# Side-chain changes in an antibody Fv against a HicB-like antitoxin

A surface built from helices, strands and loops poses a mixed chemical problem: a binder must cover nonpolar groups while finding partners for the charges and backbone polar groups it buries. Here that surface belongs to a HicB-like antitoxin domain-containing protein from Rhodospirillales. All structures and binding outcomes below come from computation, not from measurement.

Target sequence: MNASAYPVIVRPLPPEQGVGYVAEVPDLPGCTAGGATPADASTAALDAIAAWIENARRTGEPVPPPSERLREVTQ

Starting Fv: VH: EVQLQQSGAELVKPGASVKLSCTASGFTSDDFFLHWVKQRPEQGLEWIGRILFETGKEKYDPKFQGKATITADTSSNAAYLQLSSLTSEDTAVYFCARLSVFTTYWGQGTLVTVSS VL: DIVLTQSPASLAVSLGQRATISCRASESLPLVTIFYLHWYQQKPGQPPKLLIYRGSELDSGIPTRFSGSGSRTDFTLTINPVEADDVATYYCQQGLFLPLAFGGGTKLEIK

Predicted complex (target, then binder):
């Protein structure tokens, strides 16, 4: 399982919440990370994805696959 | 099972350098941060820095710039903390740790004693 | 840099009573960063042991008498009821913004 295969959305924090960036992983519920720069947030997301997957396996939860185009889903 | 096993205690002289090791086992990916944390006797925890295991990319607390060097060797599943120009202020237990959003894993700690 | 200030530095509590430990951040922490707010218990000669992750989630095997709460600048660890095994030092930690920060610690004793 490669953490870099998961799409990551990085965005700035709202102004009222201070300076920094948040990274969210749409395919993994509750998987978030952050950092002072977009690059830091992206790097932290790799660690968060790995930790999310480790925790899911430890608790017996299914691991959602990384999103790809859904061109085959209806088959 | 996930484990972090650290090298044994060190007794070193002021001005020397020391290299501590931390071997990771039971992890399924190299896409994780391994952190180093210092704890002086009867004092609190101080974050030294971290390394992204797969790429070797490191970040440090500015107060440890020039004191600490963190490296990783994915072929041996080990990370290292090198401390240079040792003084009595470096006498501490040094922990390696995985500090994830969902859980943490800590090594047992390595005592470094700097004594003349 | 984010500084975490714990209070009190030491606390003596009777068995069966409530202990409350405070952790105050020097800057307001966004809700998403609370996901990296952790509480640890540490006994002499041992590494820190995770109690609470993500501000309020119990780690596996931790009794429900431990609880975490708070947001923004003010975070609390509550132990209720306090038992003899709870004699330890407790640390809060923020794990999102570098450099990572630990609180200064709160030493819990039984009176």
């Amino acid at each position: 399982m490669n953490a870099s295969a998961y799409p990551v959305i990085v965005r700035p924090l709202p102004p009222e919440q201070g300076v920094g960036y948040v990274a969210e992983v749409p395919d993994l519920p509750g998987c978030t990370a952050g950092g002072a720069t977009p690059a830091d947030a992206s790097t932290a997301a790799l660690d968060a994805i790995a930790a999310w997957i480790e925790n899911a396996r430890r608790t017996g939860e299914p691991v959602p696959p990384p999103s790809e185009r859904l061109r085959e889903v209806t088959q | 099972e996930v484990q972090l096993q650290q090298s044994g205690a060190e007794l070193v002289k002021p001005g020397a350098s020391v290299k501590l090791s931390c071997t990771a086992s039971g992890f399924t990916s190299d896409d994780f941060f391994l952190h180093w944390v210092k704890q002086r006797p009867e004092q609190g925890l101080e974050w030294i820095g971290r390394i992204l295991f797969e790429t070797g990319k490191e970040k440090y607390d500015p107060k440890f710039q020039g004191k600490a060097t963190i490296t990783a060797d994915t072929s041996s599943n080990a990370a290292y903390l090198q401390l240079s120009s040792l003084t009595s202020e470096d006498t501490a237990v040094y922990f390696c740790a995985r500090l994830s959003v969902f859980t943490t894993y800590w090594g047992q700690g390595t005592l470094v004693t700097v004594s003349s | 840099d984010i500084v975490l200030t714990q209070s009190p530095a030491s606390l003596a509590v009777s068995l069966g009573q409530r202990a409350t430990i405070s952790c105050r951040a020097s800057e307001s922490l966004p809700l998403v960063t609370i996901f990296y707010l952790h509480w640890y218990q540490q006994k002499p000669g041992q590494p820190p042991k995770l109690l609470i992750y993500r501000g309020s989630e119990l780690d596996s095997g931790i009794p429900t008498r431990f609880s975490g709460s708070g947001s923004r600048t003010d975070f609390t660890l509550t132990i209720n009821p306090v038992e003899a095994d709870d004699v330890a030092t407790y640390y809060c930690q923020q794990g999102l913004f570098l450099p990572l920060a630990f609180g200064g610690g709160t030493k819990l004793e039984i009176k």

The prefixes H: and L: mark the binder's heavy and light chains, and unprefixed residues belong to the target. Numbering is sequential along each chain. Each candidate is compared with the parent sequence, the best design up to that point.

## H:p.Ser100His/H:p.Phe102Ser

In CDR-H3, H:Ser100 grazes Asp47 and Ala51, while H:Phe102 rests against Ala51 and Trp52. Changing both is predicted to be severely damaging, and the parent sequence stays. No reliable complex emerges. Serine probably cannot replace the ring's nonpolar surface, although histidine may also crowd the helix.

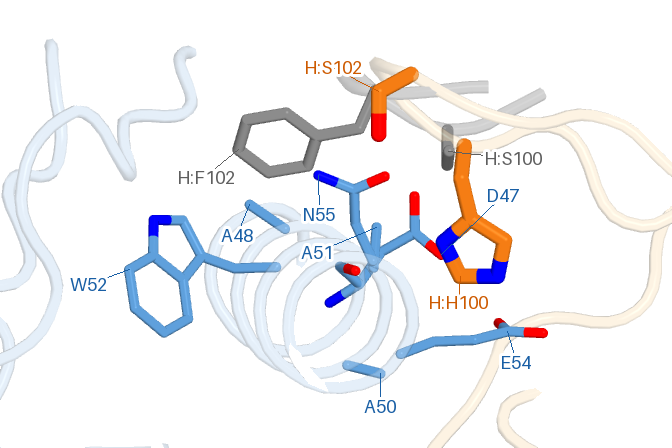
H:p.Ser100His/H:p.Phe102Ser near target Asp47, Ala51 and Trp52, with old side chains gray, new ones orange and target residues blue. Here and below, any dashes link polar atoms that lie close in one sampled model; the discussion ignores those that don't recur across predictions.

## H:p.Asp31Leu/H:p.Phe33Tyr/L:p.Leu31Tyr

H:Asp31 touches Ala3 and hydrogen-bonds to its backbone. H:Phe33 covers Thr43, Ala44 and Asp47, bonding to the last through backbone, and L:Leu31 brushes Gln17. The candidate scores far below the parent sequence and is dropped. Its placement is uncertain; leucine's inability to form a side-chain hydrogen bond is one possible cause, and an awkwardly buried tyrosine hydroxyl another.

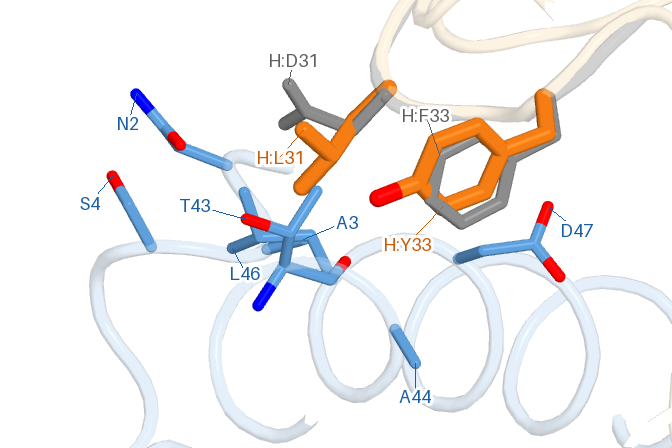
H:p.Asp31Leu/H:p.Phe33Tyr laid onto the earlier pose, near Ala3, Thr43, Ala44 and Asp47.

## H:p.Ser100Arg/L:p.Arg54Tyr

H:Ser100 lies at the edge of Asp47 and Ala51, and L:Arg54 just reaches Gly30. Predicted affinity is much lower, so neither change is kept. No dependable pose is found. Arginine might complement Asp47, but like histidine it may be too large here; the light-chain change could equally be responsible.

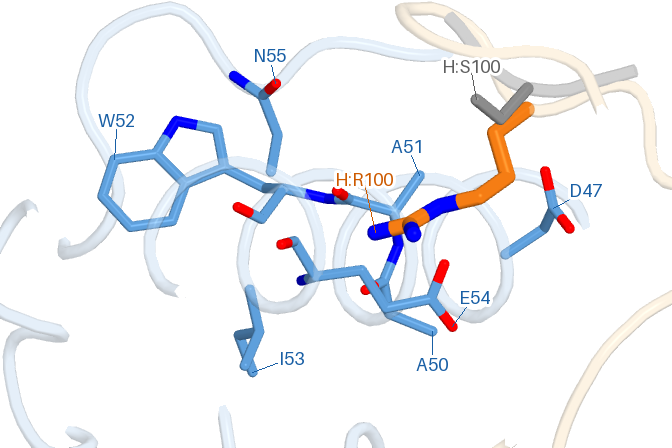
H:p.Ser100Arg laid onto the earlier pose, near Asp47, Ala51 and Glu54.

## H:p.Phe27Leu/H:p.Arg98Lys

H:Phe27 skims Glu54, and H:Arg98 forms salt bridges with Asp47 and Glu54. The modelled interaction gets much weaker, and the parent sequence stands. The complex cannot be placed with confidence. Lysine retains the charge but may lack the reach and bonding geometry of the guanidinium group, though its effect is not isolated.

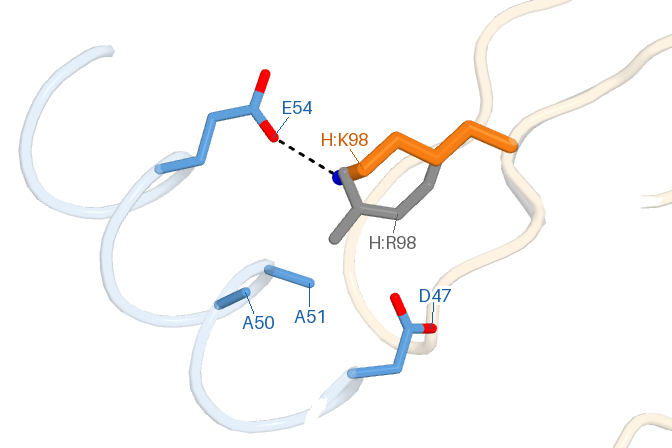
H:p.Arg98Lys beside Asp47, Ala50, Ala51 and Glu54.

## L:p.Val32Ile/L:p.Phe35Val

In CDR-L1, L:Val32 contacts Leu13 and Val22, and L:Phe35 leans on Thr32. This pair is predicted to be advantageous and becomes the parent sequence. L:Ile32 now meets Pro14, L:Val35 has no lasting contact, and L:Phe97 gains Leu13. A slightly larger aliphatic group may suit this nonpolar patch, but the two changes cannot be separated.

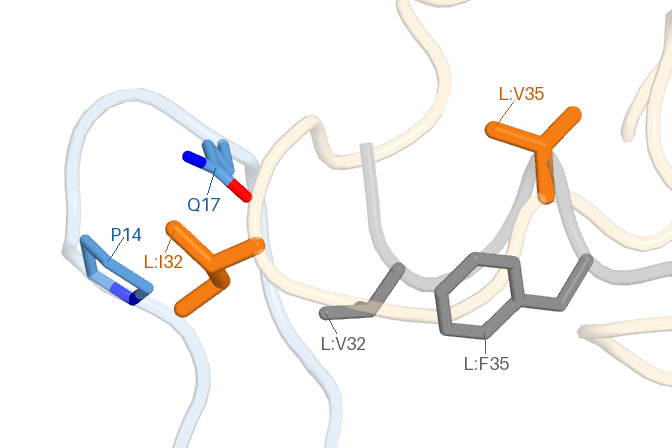
L:p.Val32Ile/L:p.Phe35Val with Pro14 and Gln17, the old binder laid onto the new pose.

## H:p.Phe33His/H:p.Phe102Leu

Both phenylalanines face the target helix, H:Phe33 at Thr43, Ala44 and Asp47, and H:Phe102 at Ala51 and Trp52. The candidate is far inferior by the score and is discarded. No trustworthy arrangement results. Polar histidine and smaller leucine plausibly cover the helix less well than phenyl rings.

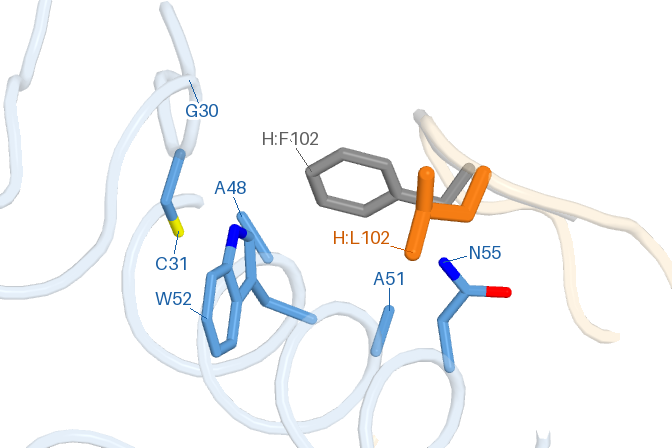
H:p.Phe102Leu laid onto the earlier pose, near Ala51, Trp52 and Asn55.

## H:p.Ser100Asn/H:p.Phe102Leu/L:p.Ile34Leu

H:Ser100 and H:Phe102 flank Ala51, while L:Ile34 lies against Thr32. Predicted affinity is far lower, leaving the parent sequence unchanged. The binding mode is again unresolved. Enlarging position 100 and removing the ring at 102 are both suspects, and the altered branching of L:Leu34 may contribute.

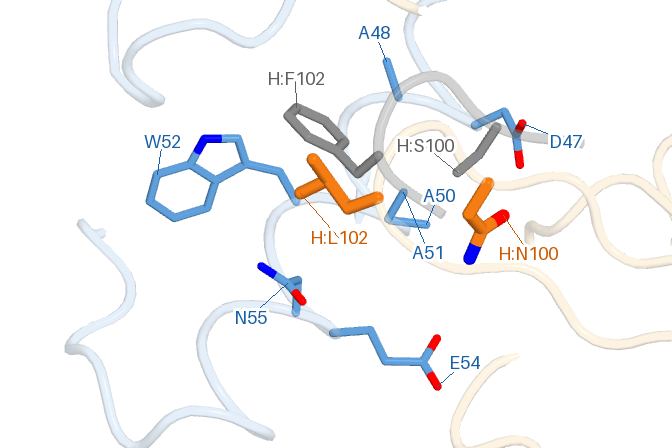
H:p.Ser100Asn/H:p.Phe102Leu near Asp47, Ala51 and Trp52.

## H:p.Val101Gln/L:p.Val35Phe

H:Val101 makes only glancing contact with Thr32 and Ala48, and L:Val35 makes none that persists. The modelled interaction gets stronger, and both changes are carried forward. H:Gln101 hydrogen-bonds to the Thr32 backbone, which the valine side chain cannot do, and the restored L:Phe35 brushes Thr32. L:Ile32 gains Val22, and L:Phe97 gains Gly34. The amide's bond is a plausible, though unisolated, source of the improvement.

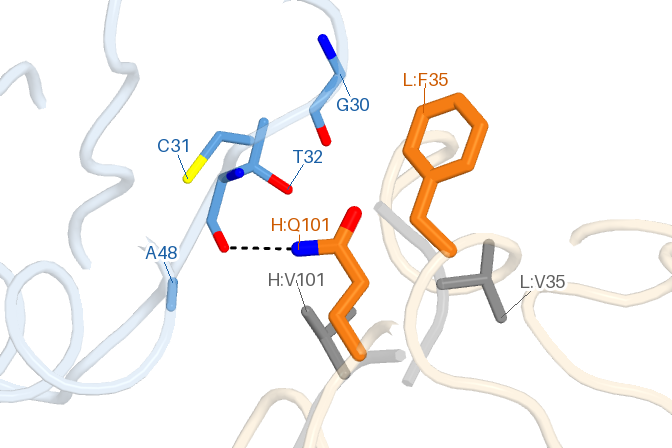
H:p.Val101Gln/L:p.Val35Phe with Gly30, Cys31, Thr32 and Ala48.

## H:p.Phe102Leu/L:p.Leu96Trp/L:p.Phe97Ser

H:Phe102 now spans Ala51, Trp52 and Asn55. In CDR-L3, L:Leu96 covers Ala33 and Gly34, and L:Phe97 covers Leu13, Gly34 and Gly35. The candidate scores well below the parent sequence and is set aside.

H:Leu102 loses Ala51, L:Ser97 disengages, and L:Trp96 takes over Leu13, Gly34 and Gly35. L:Tyr36 loses its packing against Thr32, while new hydrogen bonds link it to the Gly34 backbone and L:Arg72 to the Glu16 backbone. These gains apparently do not make up for the missing phenyl rings.

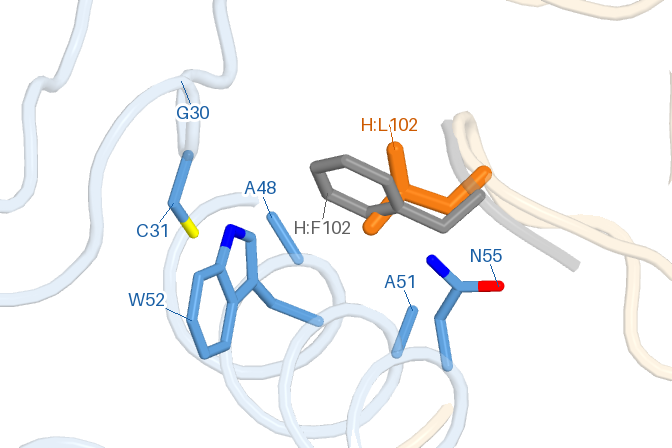
H:p.Phe102Leu near Ala51, Trp52 and Asn55.

## H:p.Lys59Ile/H:p.Phe102Glu

H:Lys59 forms a salt bridge with Asp40, and H:Phe102 sits against Ala51, Trp52 and Asn55. The combination is predicted to be highly damaging and is not retained. No credible pose remains. Isoleucine cannot pair with Asp40, and glutamate would bring charge to a largely nonpolar patch; either could explain the loss.

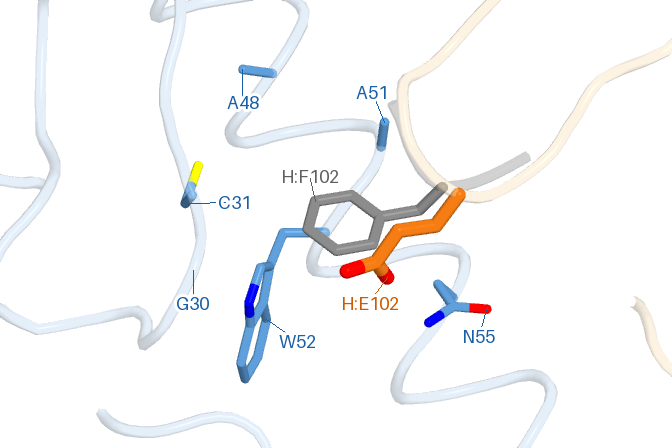
H:p.Phe102Glu laid onto the earlier pose, near Ala51, Trp52 and Asn55.

## H:p.Asp31Arg/H:p.Gln101Asp/L:p.Tyr36Lys

H:Asp31 touches Ala3. H:Gln101 and L:Tyr36 both bond to the Thr32 backbone, and the tyrosine also covers Thr32 and Ala33. Predicted affinity is much lower, so the parent sequence remains.

H:Arg31 only skirts Ser4, Leu46, Asp47 and Ala50. H:Asp101 loses the hydrogen bond, while L:Lys36 keeps its bond without the ring's packing. H:Phe27 gains Glu54 and L:Leu31 gains Gln17, but L:Phe97 loses Gly34. A looser hold on the Thr32 strand is a likely contributor.

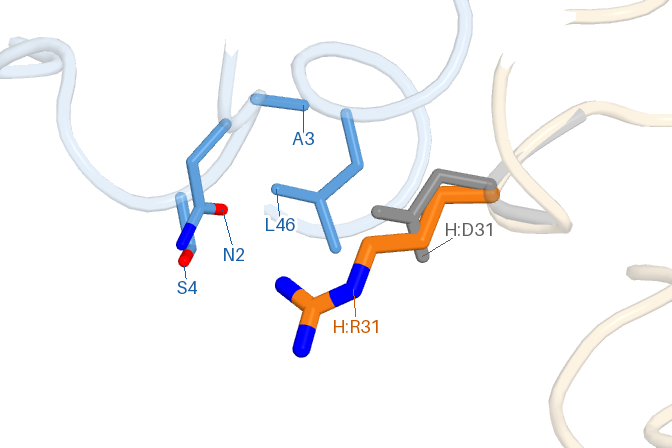
H:p.Asp31Arg near Asn2, Ala3, Ser4 and Leu46.

## H:p.Asp31Tyr/H:p.Gln101Glu/L:p.Phe35Val

H:Asp31 contacts Ala3, H:Gln101 bonds to the Thr32 backbone, and L:Phe35 lightly meets Thr32. The candidate is inferior by the score and is dropped.

The binder adopts a different pose. H:Tyr31 lies against Glu24, Gly30 and Thr32, bonding to the backbone of Val25, Leu28 and Gly30. H:Glu101 merely grazes Ala33 and Gly34, and L:Val35 has no stable contact. Glutamate, like aspartate, lacks glutamine's hydrogen-bond donor, which may matter, but the shifted pose obscures the cause.

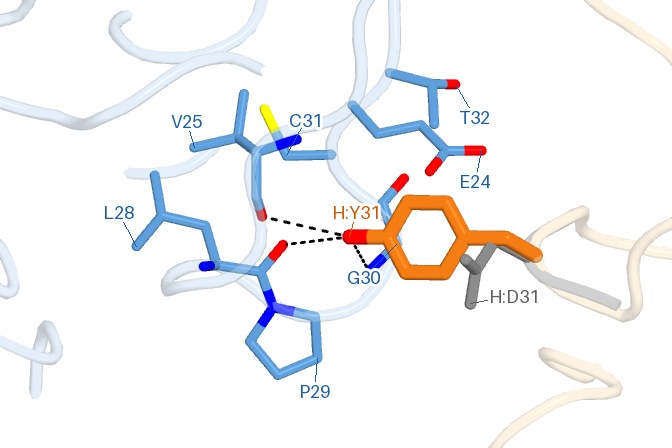
H:p.Asp31Tyr with Glu24, Val25, Leu28, Gly30 and Thr32, the old binder laid onto the new pose.

## H:p.Phe27Tyr/H:p.Glu54Ala/L:p.Leu100Val

H:Phe27 just reaches target Glu54, whereas H:Glu54 and L:Leu100 have no consistent target contact. Predicted affinity is higher, and this candidate becomes the parent sequence. The changed positions make essentially the same contacts as before. Elsewhere, H:Asp31 gains Leu46 and L:Phe35 settles against Thr32, while H:Arg98 loses its bridge to Asp47. The contacts do not clearly explain the gain, though removing a negative charge may help against an acidic surface.

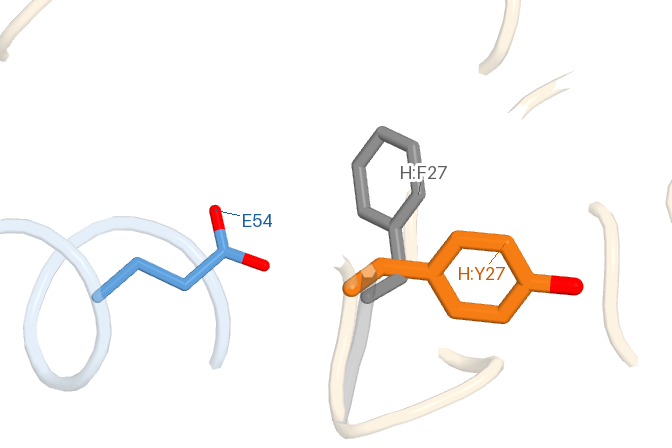
H:p.Phe27Tyr beside target Glu54.

## L:p.Pro30Leu/L:p.Leu96Arg

L:Pro30 rests on Leu13 and Gln17, and L:Leu96 on Ala33 and Gly34. The pair is predicted to be tolerated, scoring about level with the parent sequence, which is kept. L:Leu30 retains only Gln17, and L:Arg96 bonds to the Gln17 backbone. L:Leu31 gains Leu13, Val22 and Ala33, while L:Phe35 loses Thr32 and L:Phe97 loses Leu13 and Gly34. Gains and losses appear to cancel.

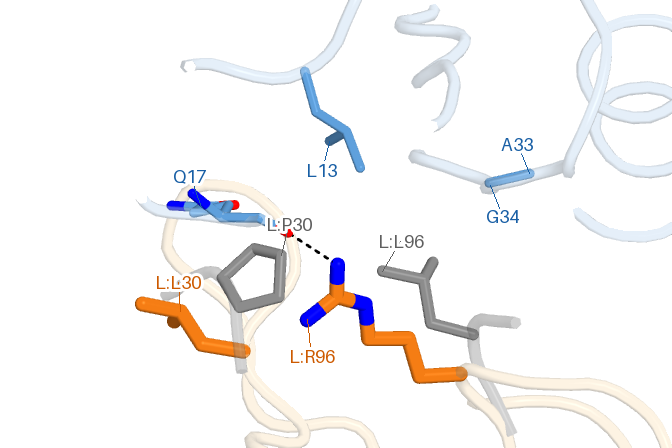
L:p.Pro30Leu/L:p.Leu96Arg with Leu13, Gln17, Ala33 and Gly34.

## H:p.Asp31Tyr/L:p.Leu37Phe

H:Asp31 touches Ala3 and Leu46, while L:Leu37 makes no sustained target contact. The modelled interaction gets weaker, and neither change is adopted. H:Tyr31 keeps only Leu46, L:Phe37 remains out of contact, and L:Phe97 loses Gly34. A bulky residue may fit poorly beside Ala3, although an indirect effect of L:Phe37 is possible.

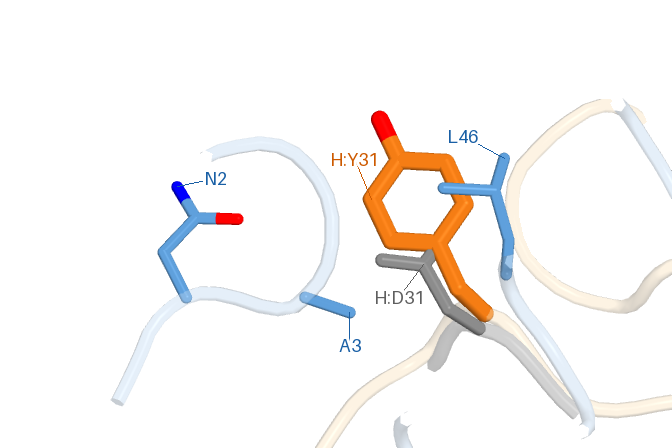
H:p.Asp31Tyr near Asn2, Ala3 and Leu46.

## The resulting design and the target's preferences

The best design carries H:p.Phe27Tyr/H:p.Glu54Ala/H:p.Val101Gln/L:p.Val32Ile/L:p.Leu100Val. It scores far above the starting Fv, and its interface is predicted with confidence.

Final sequence: VH: EVQLQQSGAELVKPGASVKLSCTASGYTSDDFFLHWVKQRPEQGLEWIGRILFATGKEKYDPKFQGKATITADTSSNAAYLQLSSLTSEDTAVYFCARLSQFTTYWGQGTLVTVSS VL: DIVLTQSPASLAVSLGQRATISCRASESLPLITIFYLHWYQQKPGQPPKLLIYRGSELDSGIPTRFSGSGSRTDFTLTINPVEADDVATYYCQQGLFLPVAFGGGTKLEIK

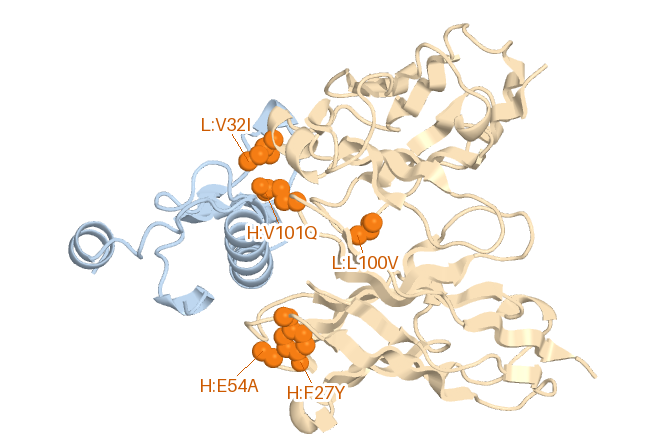
The whole final complex, with the target pale blue, the binder pale orange and side chains differing from the start as orange spheres.

Because every candidate combines changes, preferences at single positions are inferences. Along the helix, the predictions favor phenyl rings at H:33, over Thr43, Ala44 and Asp47, and at H:102, over Ala51, Trp52 and Asn55. They also favor cationic partners for its acids: H:Lys59 for Asp40 and H:Arg98 for Glu54.

Around Thr32, they favor hydrogen-bond donors. In the final model, H:Gln101 bonds to the Gly30 and Thr32 backbone and to the Thr32 side chain, L:Tyr36 to the Thr32 backbone, and L:Arg54 to the Gly30 backbone. Nonpolar residues complete the interface: L:Pro30 at Leu13, L:Ile32 at Val22, L:Phe35 at Thr32, and L:Leu96 and L:Phe97 across Ala33 to Gly35. Positions L:30 and L:96 tolerate a joint change.

The predictions disfavor larger residues at H:Asp31 and H:Ser100, acids at H:101, loss of the rings at H:102 or L:97, and replacement of H:Lys59 or H:Arg98.